The target is a bacterial HRDC domain-containing protein.

Target sequence: MLSGTGSSGHAPKASSRASAPEAVLDAAALALFERLRAHRMQVASREGVPPYVVASDRSLRDLALLRPRNRDQLLLAHGIGPAKADKYGAGLLEVIAAAG

Starting binder sequence: SNSDVDDFILFFYKAPNISTEKIREYGKAFIEEYPEDEPELSEEAKEFLKFLKEVIALLDAGNKEGYYKLRDKFLKERGLQ

Backbone model:
Amino acid sequence: MLSGTGSSGHAPKASSRASAPEAVLDAAALALFERLRAHRMQVASREGVPPYVVASDRSLRDLALLRPRNRDQLLLAHGIGPAKADKYGAGLLEVIAAAG
Amino acid sequence: SNSDVDDFILFFYKAPNISTEKIREYGKAFIEEYPEDEPELSEEAKEFLKFLKEVIALLDAGNKEGYYKLRDKFLKERGLQ
Repeated sequence: MLSGTGSSGHAPKASSRASAPEAVLDAAALALFERLRAHRMQVASREGVPPYVVASDRSLRDLALLRPRNRDQLLLAHGIGPAKADKYGAGLLEVIAAAG
Repeated sequence: SNSDVDDFILFFYKAPNISTEKIREYGKAFIEEYPEDEPELSEEAKEFLKFLKEVIALLDAGNKEGYYKLRDKFLKERGLQ
């Protein structure tokens, strides 16, 4: 929605986050997501593949929230299987660590 | 906004030598990740997915000439060629 209506309120709804995807990124996670996207573009250009082949936007949003510190944690992210972790994981972890 | 779609469009522009086999594979995988009827898709994403489906249909039929013509038209409409 358009709003930055945001007084830093309080009174978040007590209601659940049932079925709502946890896709909302705070400022730090958004910044990390953008850095991950920039890194992904560099890798994808070098590899000659579309960027989503390295990691989809959904995967990168998940990484920005999870902030994995090692390969085992990286595998917990959406769309990151062993092959992607092996091929692209070190670069992704480096970006995440530098944000921390 | 700028999404996997924009990045994939740029991939077509930046990789003129990619094999049609890889284009077909990448296109099919992208459609599986972003089905056209998904309600959260932008109009731009829907247009790109429709383009990809046409690309895949042409390549599945062995019609490389049709693919190159369609690709060129798509990129030209976006000012990339």

None of these binders has been made or assayed, so every structure and every effect on binding is a prediction.

## Mutant 1

In the binder's first helix, Asp4 goes to Met and Phe8 to Ile. Asp4 forms a salt bridge with target Arg40, lies against Ser56 and Asp57, and hydrogen-bonds to the Asp57 backbone. Phe8 rests on target Pro50 and Tyr52.

Predicted binding is weaker than for the starting design, and the mutant cannot be placed reliably on the target. Losing the charge or the ring could each be responsible.

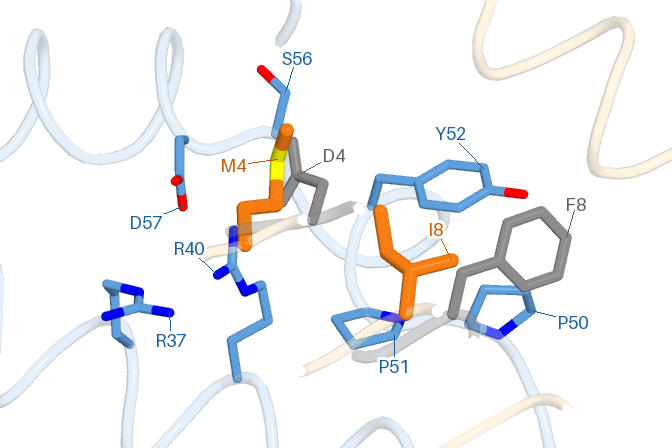
Asp4 to Met and Phe8 to Ile near target Arg40, Pro50, Tyr52 and Asp57, with old side chains gray, new ones orange and target residues blue. Only one of the repeated predictions is pictured each time, with dashes for its possible hydrogen bonds; the text counts only contacts that most of the models share.

## Mutant 2

Binder Asp4, the partner of target Arg40, changes to Asn on its own.

Predicted affinity falls, and no dependable complex emerges. Asn has nearly the shape of Asp and can still hydrogen-bond, so the missing negative charge is the likely cause.

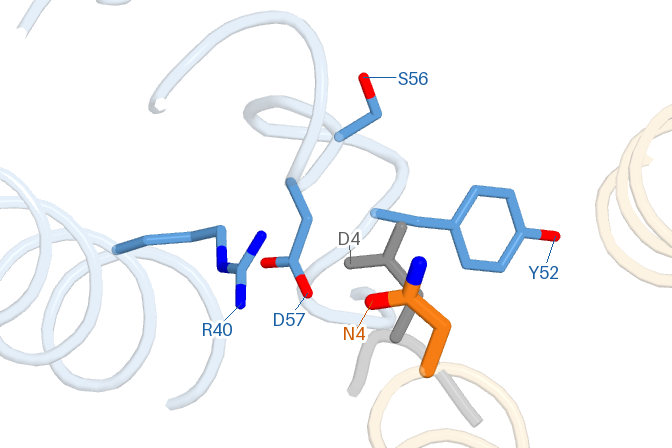
Asp4 to Asn, with target Arg40, Ser56 and Asp57.

## Mutant 3

Two substitutions are made in the first helix, Asp7 to Trp and Lys14 to Val. Asp7 bridges to target Arg37 and Arg40 and touches Pro51, though it also sits near the like-charged Asp57. Lys14 only grazes target Met41.

The pair is computed to be unfavorable, leaving the binding mode uncertain. A bulky, neutral Trp cannot replace two salt bridges, which makes it the likelier cause, although Val14 may contribute.

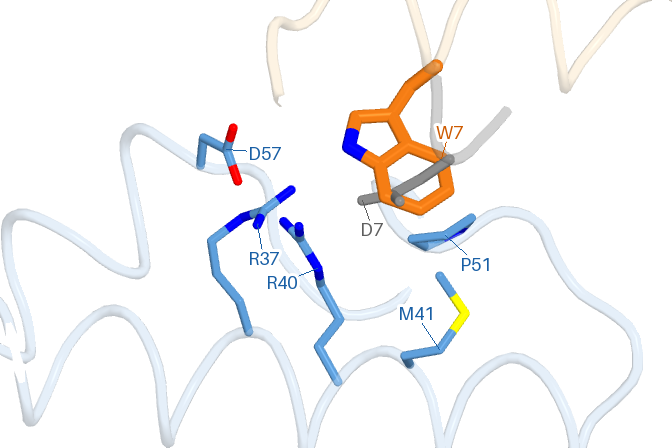
Asp7 to Trp, with target Arg37, Arg40 and Pro51.

## Mutant 4

Binder Asp7, which pairs with both target arginines, goes to Ile, and Phe30 in the second helix also goes to Ile. Phe30 lies against target Tyr52 and shares a backbone hydrogen bond with it.

This mutant is a poorer predicted binder, with no trustworthy placement. Both mutants lacking Asp7 fare alike, suggesting that the arginines need an acid here, but each carries a second substitution.

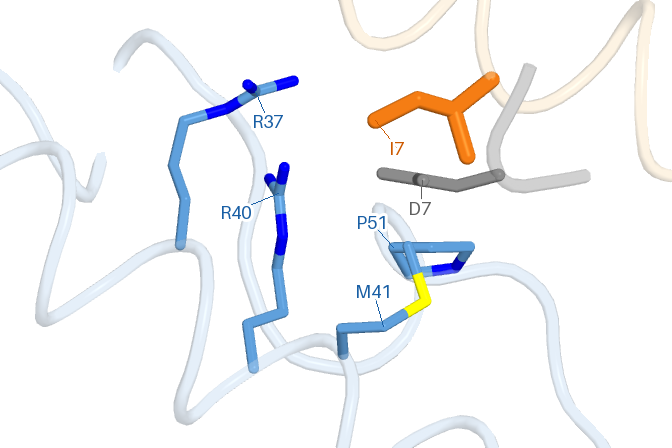
Asp7 to Ile, with target Arg37, Arg40 and Met41.

## Mutant 5

Lys14, near the end of the binder's first helix and just brushing target Met41, becomes Asn.

Predicted affinity is essentially unchanged, and the starting design is retained. Asn14 makes no lasting contact with the target, so the light touch of Lys seems to count for little at this stage.

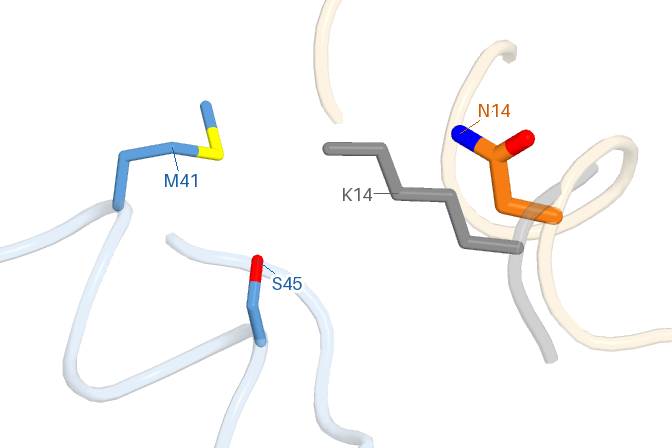
Lys14 to Asn, with target Met41 and Ser45.

## Mutant 6

The substitution is Phe12 to Leu, at a position in the binder's first helix that has no persistent contact with the target.

Predicted affinity rises sharply, making this the best design so far. Leu12 does not reach the target either. Elsewhere, binder Glu33 now touches and hydrogen-bonds to target Ser56, and Asp7 is no longer close to target Asp57. The smaller side chain may let the binder's helices settle differently, an indirect effect that the contacts cannot confirm.

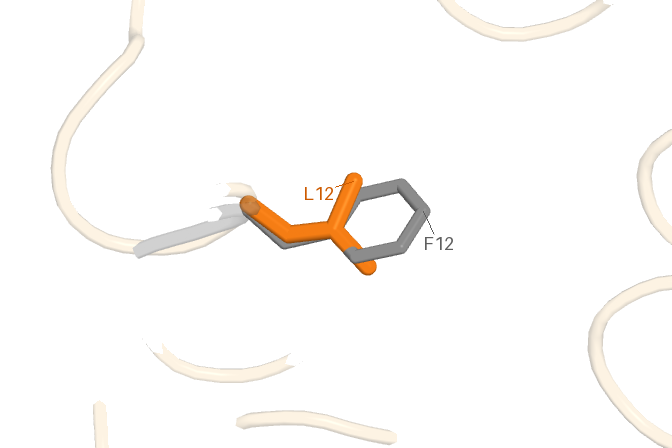
Phe12 to Leu, with the old binder laid onto the new pose and no target residue near enough to draw.

## Mutant 7

On the Leu12 design, Phe8 and Tyr26 both go to Leu. Phe8 covers target Pro50 and Tyr52. Tyr26, in the second helix, lies across target Val49, Pro50 and Val53 and has a backbone hydrogen bond with Tyr52.

The substitutions are predicted to destabilize the complex. Leu8 keeps only Tyr52, while Leu26 retains Pro50 and the hydrogen bond but loses both valines. Binder Phe30 also loses its hydrogen bond with Tyr52. Two leucines probably cover this nonpolar patch less well than two rings.

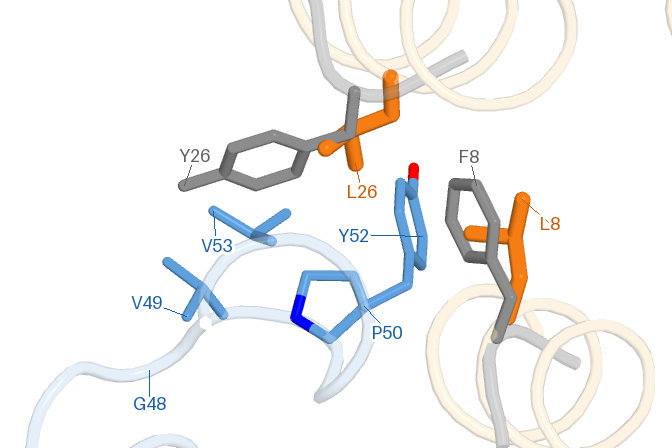
Tyr26 to Leu and Phe8 to Leu, with target Val49, Pro50, Tyr52 and Val53.

## Mutant 8

The binder's second helix takes Tyr26 to Trp and Ala29 to Arg. Tyr26 sits on target Val49, Pro50 and Val53, whereas Ala29 scarcely reaches target Tyr52.

Predicted binding is stronger, and both substitutions are carried forward. Trp26 keeps all the contacts of Tyr, and Arg29 remains marginal. Binder Asp4 adds a backbone hydrogen bond with target Asp57, although Asp7 moves near that acid again. The broader Trp ring may cover the patch better, but its effect cannot be separated from that of Arg29.

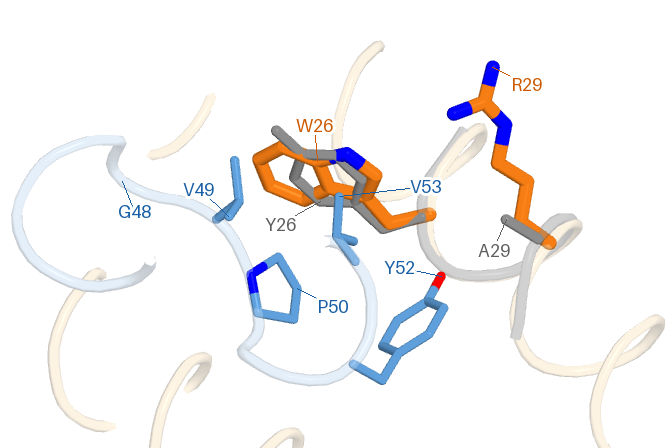
Tyr26 to Trp and Ala29 to Arg, with target Val49, Pro50, Tyr52 and Val53.

## Mutant 9

Phe11 in the binder's first helix changes to Arg. Its ring lies on the target loop formed by Gly48, Val49 and Pro50.

Predicted affinity falls steeply, and the mutant finds no convincing position on the target. This loop has no acid to pair with Arg, so the substitution probably trades good hydrophobic contact for a stranded charge.

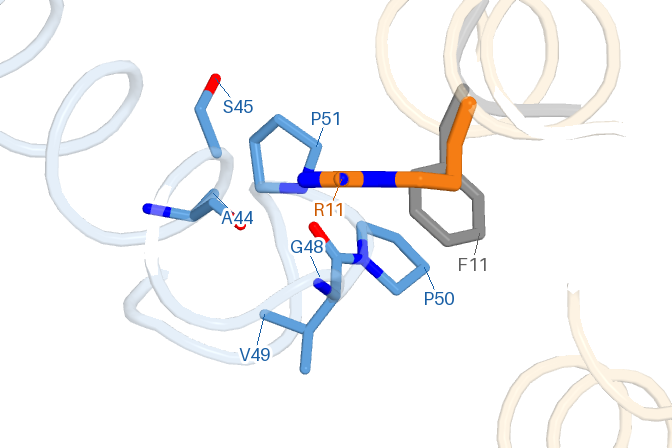
Phe11 to Arg, laid onto the earlier design's pose, with target Gly48, Val49 and Pro50.

## Mutant 10

Here Ser3 goes to Gly and Pro39 to Met. Ser3, at the start of the first helix, skims target Arg37 and Asp57. Pro39 sits in a binder loop with no regular target contact.

The combination is computed to be favorable and becomes the best design so far. Gly3 still only skims the same residues, and Met39 gains no partner. Binder Asp7 draws away from target Asp57, which may ease repulsion, but the contacts otherwise leave the gain unexplained.

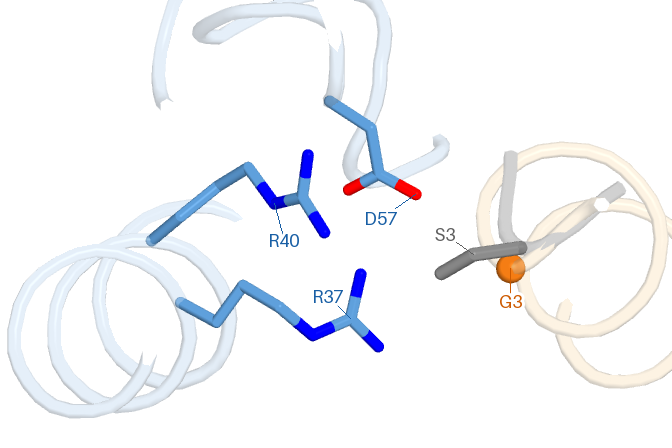
Ser3 to Gly, with target Arg37, Arg40 and Asp57.

## Mutant 11

This mutant combines Asp4 to Glu with Glu33 to Lys. Binder Asp4 holds target Arg40 and touches Tyr52, Ser56 and Asp57, while Glu33 hydrogen-bonds to target Ser56 and His78.

The result is a poorer predicted binder. Glu4 keeps the hydrogen bonds with Asp57 but loses the Arg40 salt bridge, and Lys33 exchanges its hydrogen bonds for contact with Tyr52. Binder Trp26 also slips off target Val53. New contacts from binder Gly3, Leu10 and Phe11 apparently do not compensate. Glu may be too long for the Arg40 pairing, though either substitution could be costly.

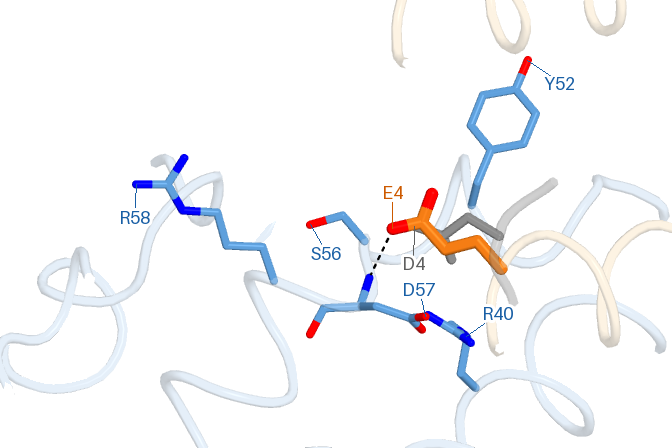
Asp4 to Glu, with target Arg40, Ser56 and Asp57.

## Mutant 12

Ala15 goes to Tyr and Phe30 to His. Ala15, in the loop after the binder's first helix, has no settled target contact. Phe30 leans on target Tyr52 and shares a backbone hydrogen bond with it.

Together they are predicted to stabilize the complex, and both are kept. The binder shifts, with Tyr15 resting on target Ser45 and hydrogen-bonding to its backbone. Binder Asp7 and Leu10 reach target Met41, and Gly3 hydrogen-bonds to target Asp57. His30 stays against Tyr52, but positions 26 and 30 lose their hydrogen bonds with that residue, and Glu33 loses its bond to target Ser56. Wider coverage of the target's Met41 and Ser45 helix plausibly outweighs these losses, though neither substitution is tested alone.

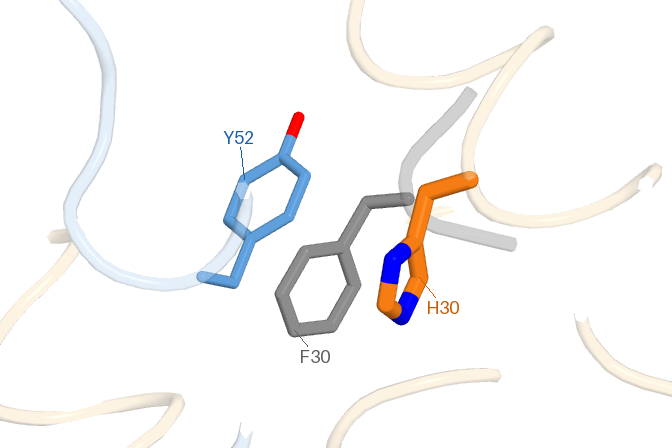
Phe30 to His beside target Tyr52, with the old binder laid onto the new pose.

## Mutant 13

The substitutions are Phe8 to Asp and Gly27 to Val. Binder Phe8 sits on target Pro50 and Tyr52, and Gly27 in the second helix makes a backbone hydrogen bond with Tyr52.

Predicted binding is much weaker, and no reliable arrangement is found. Asp would put a charge on a nonpolar surface, while Val may crowd Tyr52 where Gly leaves room. Either could be enough.

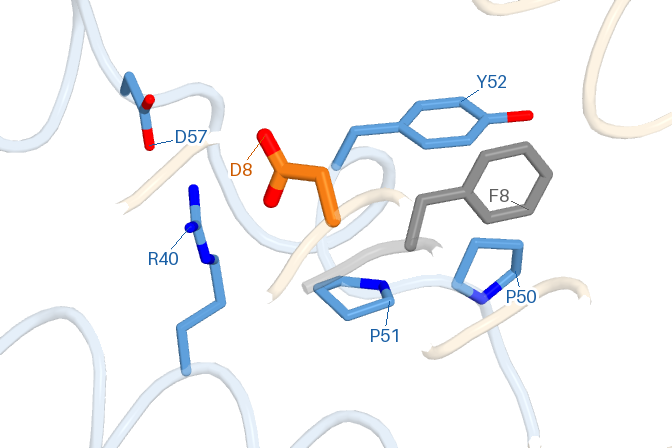
Phe8 to Asp, laid onto the earlier design's pose, with target Pro50 and Tyr52.

## Mutant 14

Asp4 to Glu is now paired with Glu43 to Phe. Binder Asp4 still bridges to target Arg40, while Glu43 in the third helix has no sustained target contact.

This pair is computed to be strongly unfavorable. Glu4 stays against target Ser56 and Asp57 but again loses the salt bridge, and Phe43 finds no partner. Binder Trp26 gains contact with target Tyr52, while Gly3 loses its hydrogen bond. The repeated loss of the bridge suggests that length matters as well as charge, although Phe43 may add its own penalty.

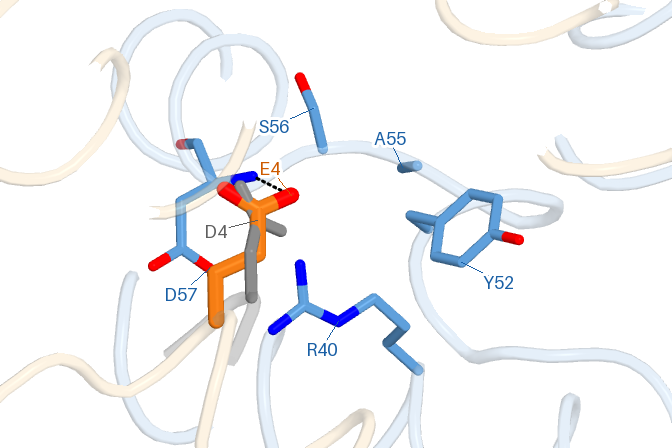
Asp4 to Glu, with target Arg40, Ala55, Ser56 and Asp57.

## Mutant 15

Binder Leu52, in the third helix, changes to Val. The Leu side chain presses against the target's Tyr52.

Predicted affinity drops markedly. Val52 no longer reaches the target, and binder Leu10 loses target Met41, although Trp26 regains a backbone hydrogen bond with Tyr52. Val is probably too short to support the tyrosine ring, and its branching may also suit the helix less well.

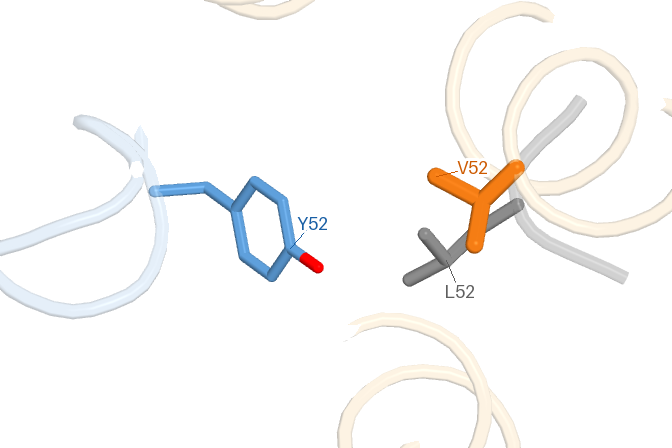
Binder Leu52 to Val, with target Tyr52.

## Mutant 16

Asp4 to Met is made alone, at the binder position that engages target Arg40, Ser56 and Asp57.

The mutant is a far poorer predicted binder, and its placement is unresolved. Met removes a like charge next to Asp57, but that relief seems minor beside the loss of the salt bridge and side-chain hydrogen bonding.

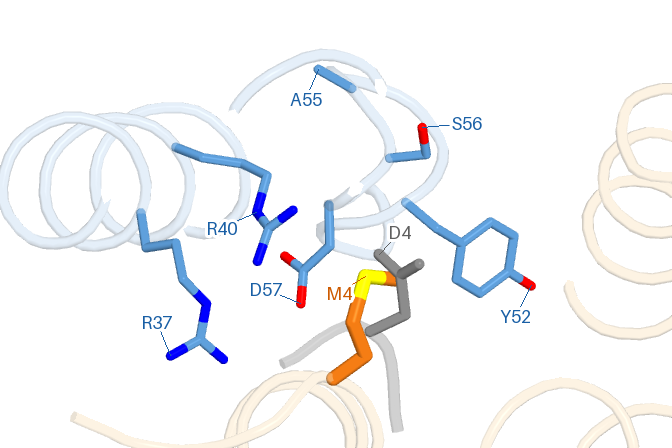
Asp4 to Met, with target Arg40, Ser56 and Asp57.

## Mutant 17

Binder Asp4 goes to Pro. Besides pairing with target Arg40, Asp4 hydrogen-bonds to target Asp57 through both its side chain and its backbone.

The substitution is predicted to destabilize the complex greatly, leaving no credible binding mode. Pro has neither a charge nor a backbone NH, so it probably forfeits both kinds of interaction.

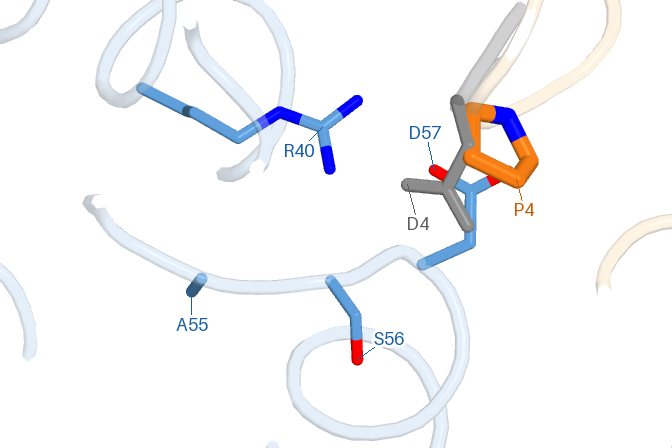
Asp4 to Pro, laid onto the earlier design's pose, with target Arg40, Ser56 and Asp57.

## Mutant 18

Lys14 to Asn is repeated on the best design so far, where Lys14 lightly touches target Met41 and Ser45 and neighbors binder Tyr15.

This time predicted binding is weaker. Asn14 makes no lasting contact, the binder shifts, Tyr15 stops resting on target Ser45, and Gly3 loses its hydrogen bond with target Asp57. Since the substitution is neutral in mutant 5, Lys14 may matter only in the later design, perhaps by helping to position Tyr15.

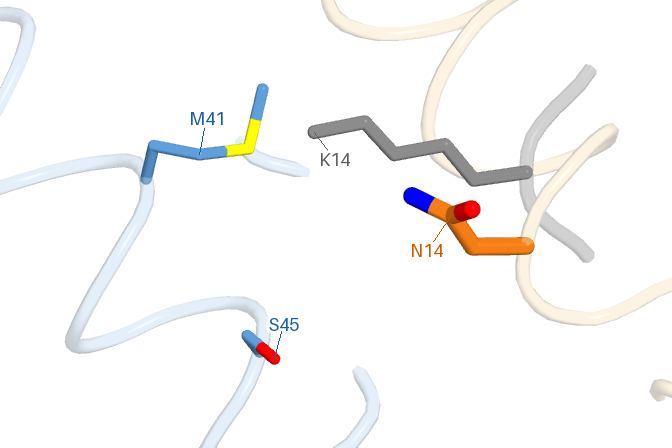
Lys14 to Asn, with target Met41 and Ser45.

## The final design

Mutant 12 is the best overall, with a confidently modelled interface and far stronger predicted binding than the start. It carries Ser3 to Gly, Phe12 to Leu, Ala15 to Tyr, Tyr26 to Trp, Ala29 to Arg, Phe30 to His and Pro39 to Met.

Final binder sequence: SNGDVDDFILFLYKYPNISTEKIREWGKRHIEEYPEDEMELSEEAKEFLKFLKEVIALLDAGNKEGYYKLRDKFLKERGLQ

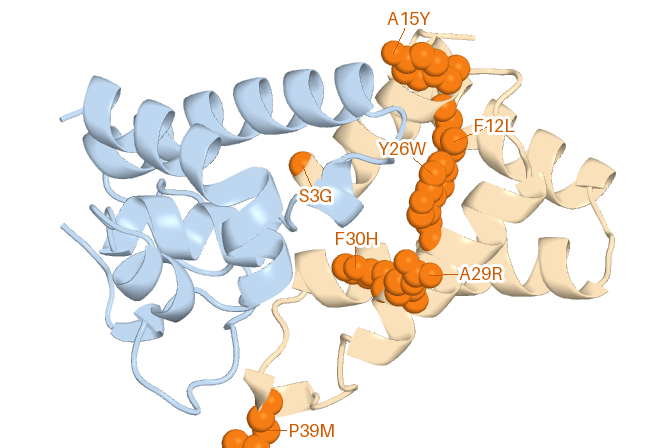
The final complex, with the target pale blue, the binder pale orange and side chains that differ from the start as orange spheres.

## What the predictions favor

The target's Arg37 and Arg40 call for short acids at binder positions 4 and 7. The case is clearest for Asp4, where every mutant carrying Asn, Glu, Met or Pro is a poorer predicted binder.

On the target stretch from Gly48 to Val53, the predictions favor large rings, namely binder Phe8, Phe11 and Trp26. Target Tyr52 is enclosed by binder Phe8, His30, Phe48 and Leu52, with Gly27 supplying a backbone hydrogen bond. Along the neighboring target helix, binder Leu10 meets Met41 and Tyr15 meets Ser45, with Lys14 best retained beside it. Leu is strongly preferred to Phe at binder position 12, although it does not touch the target.

The predictions argue against neutralizing either aspartate, lengthening Asp4, placing charges at positions 8 or 11, and shortening the hydrophobic side chains around the target's Pro50 and Tyr52.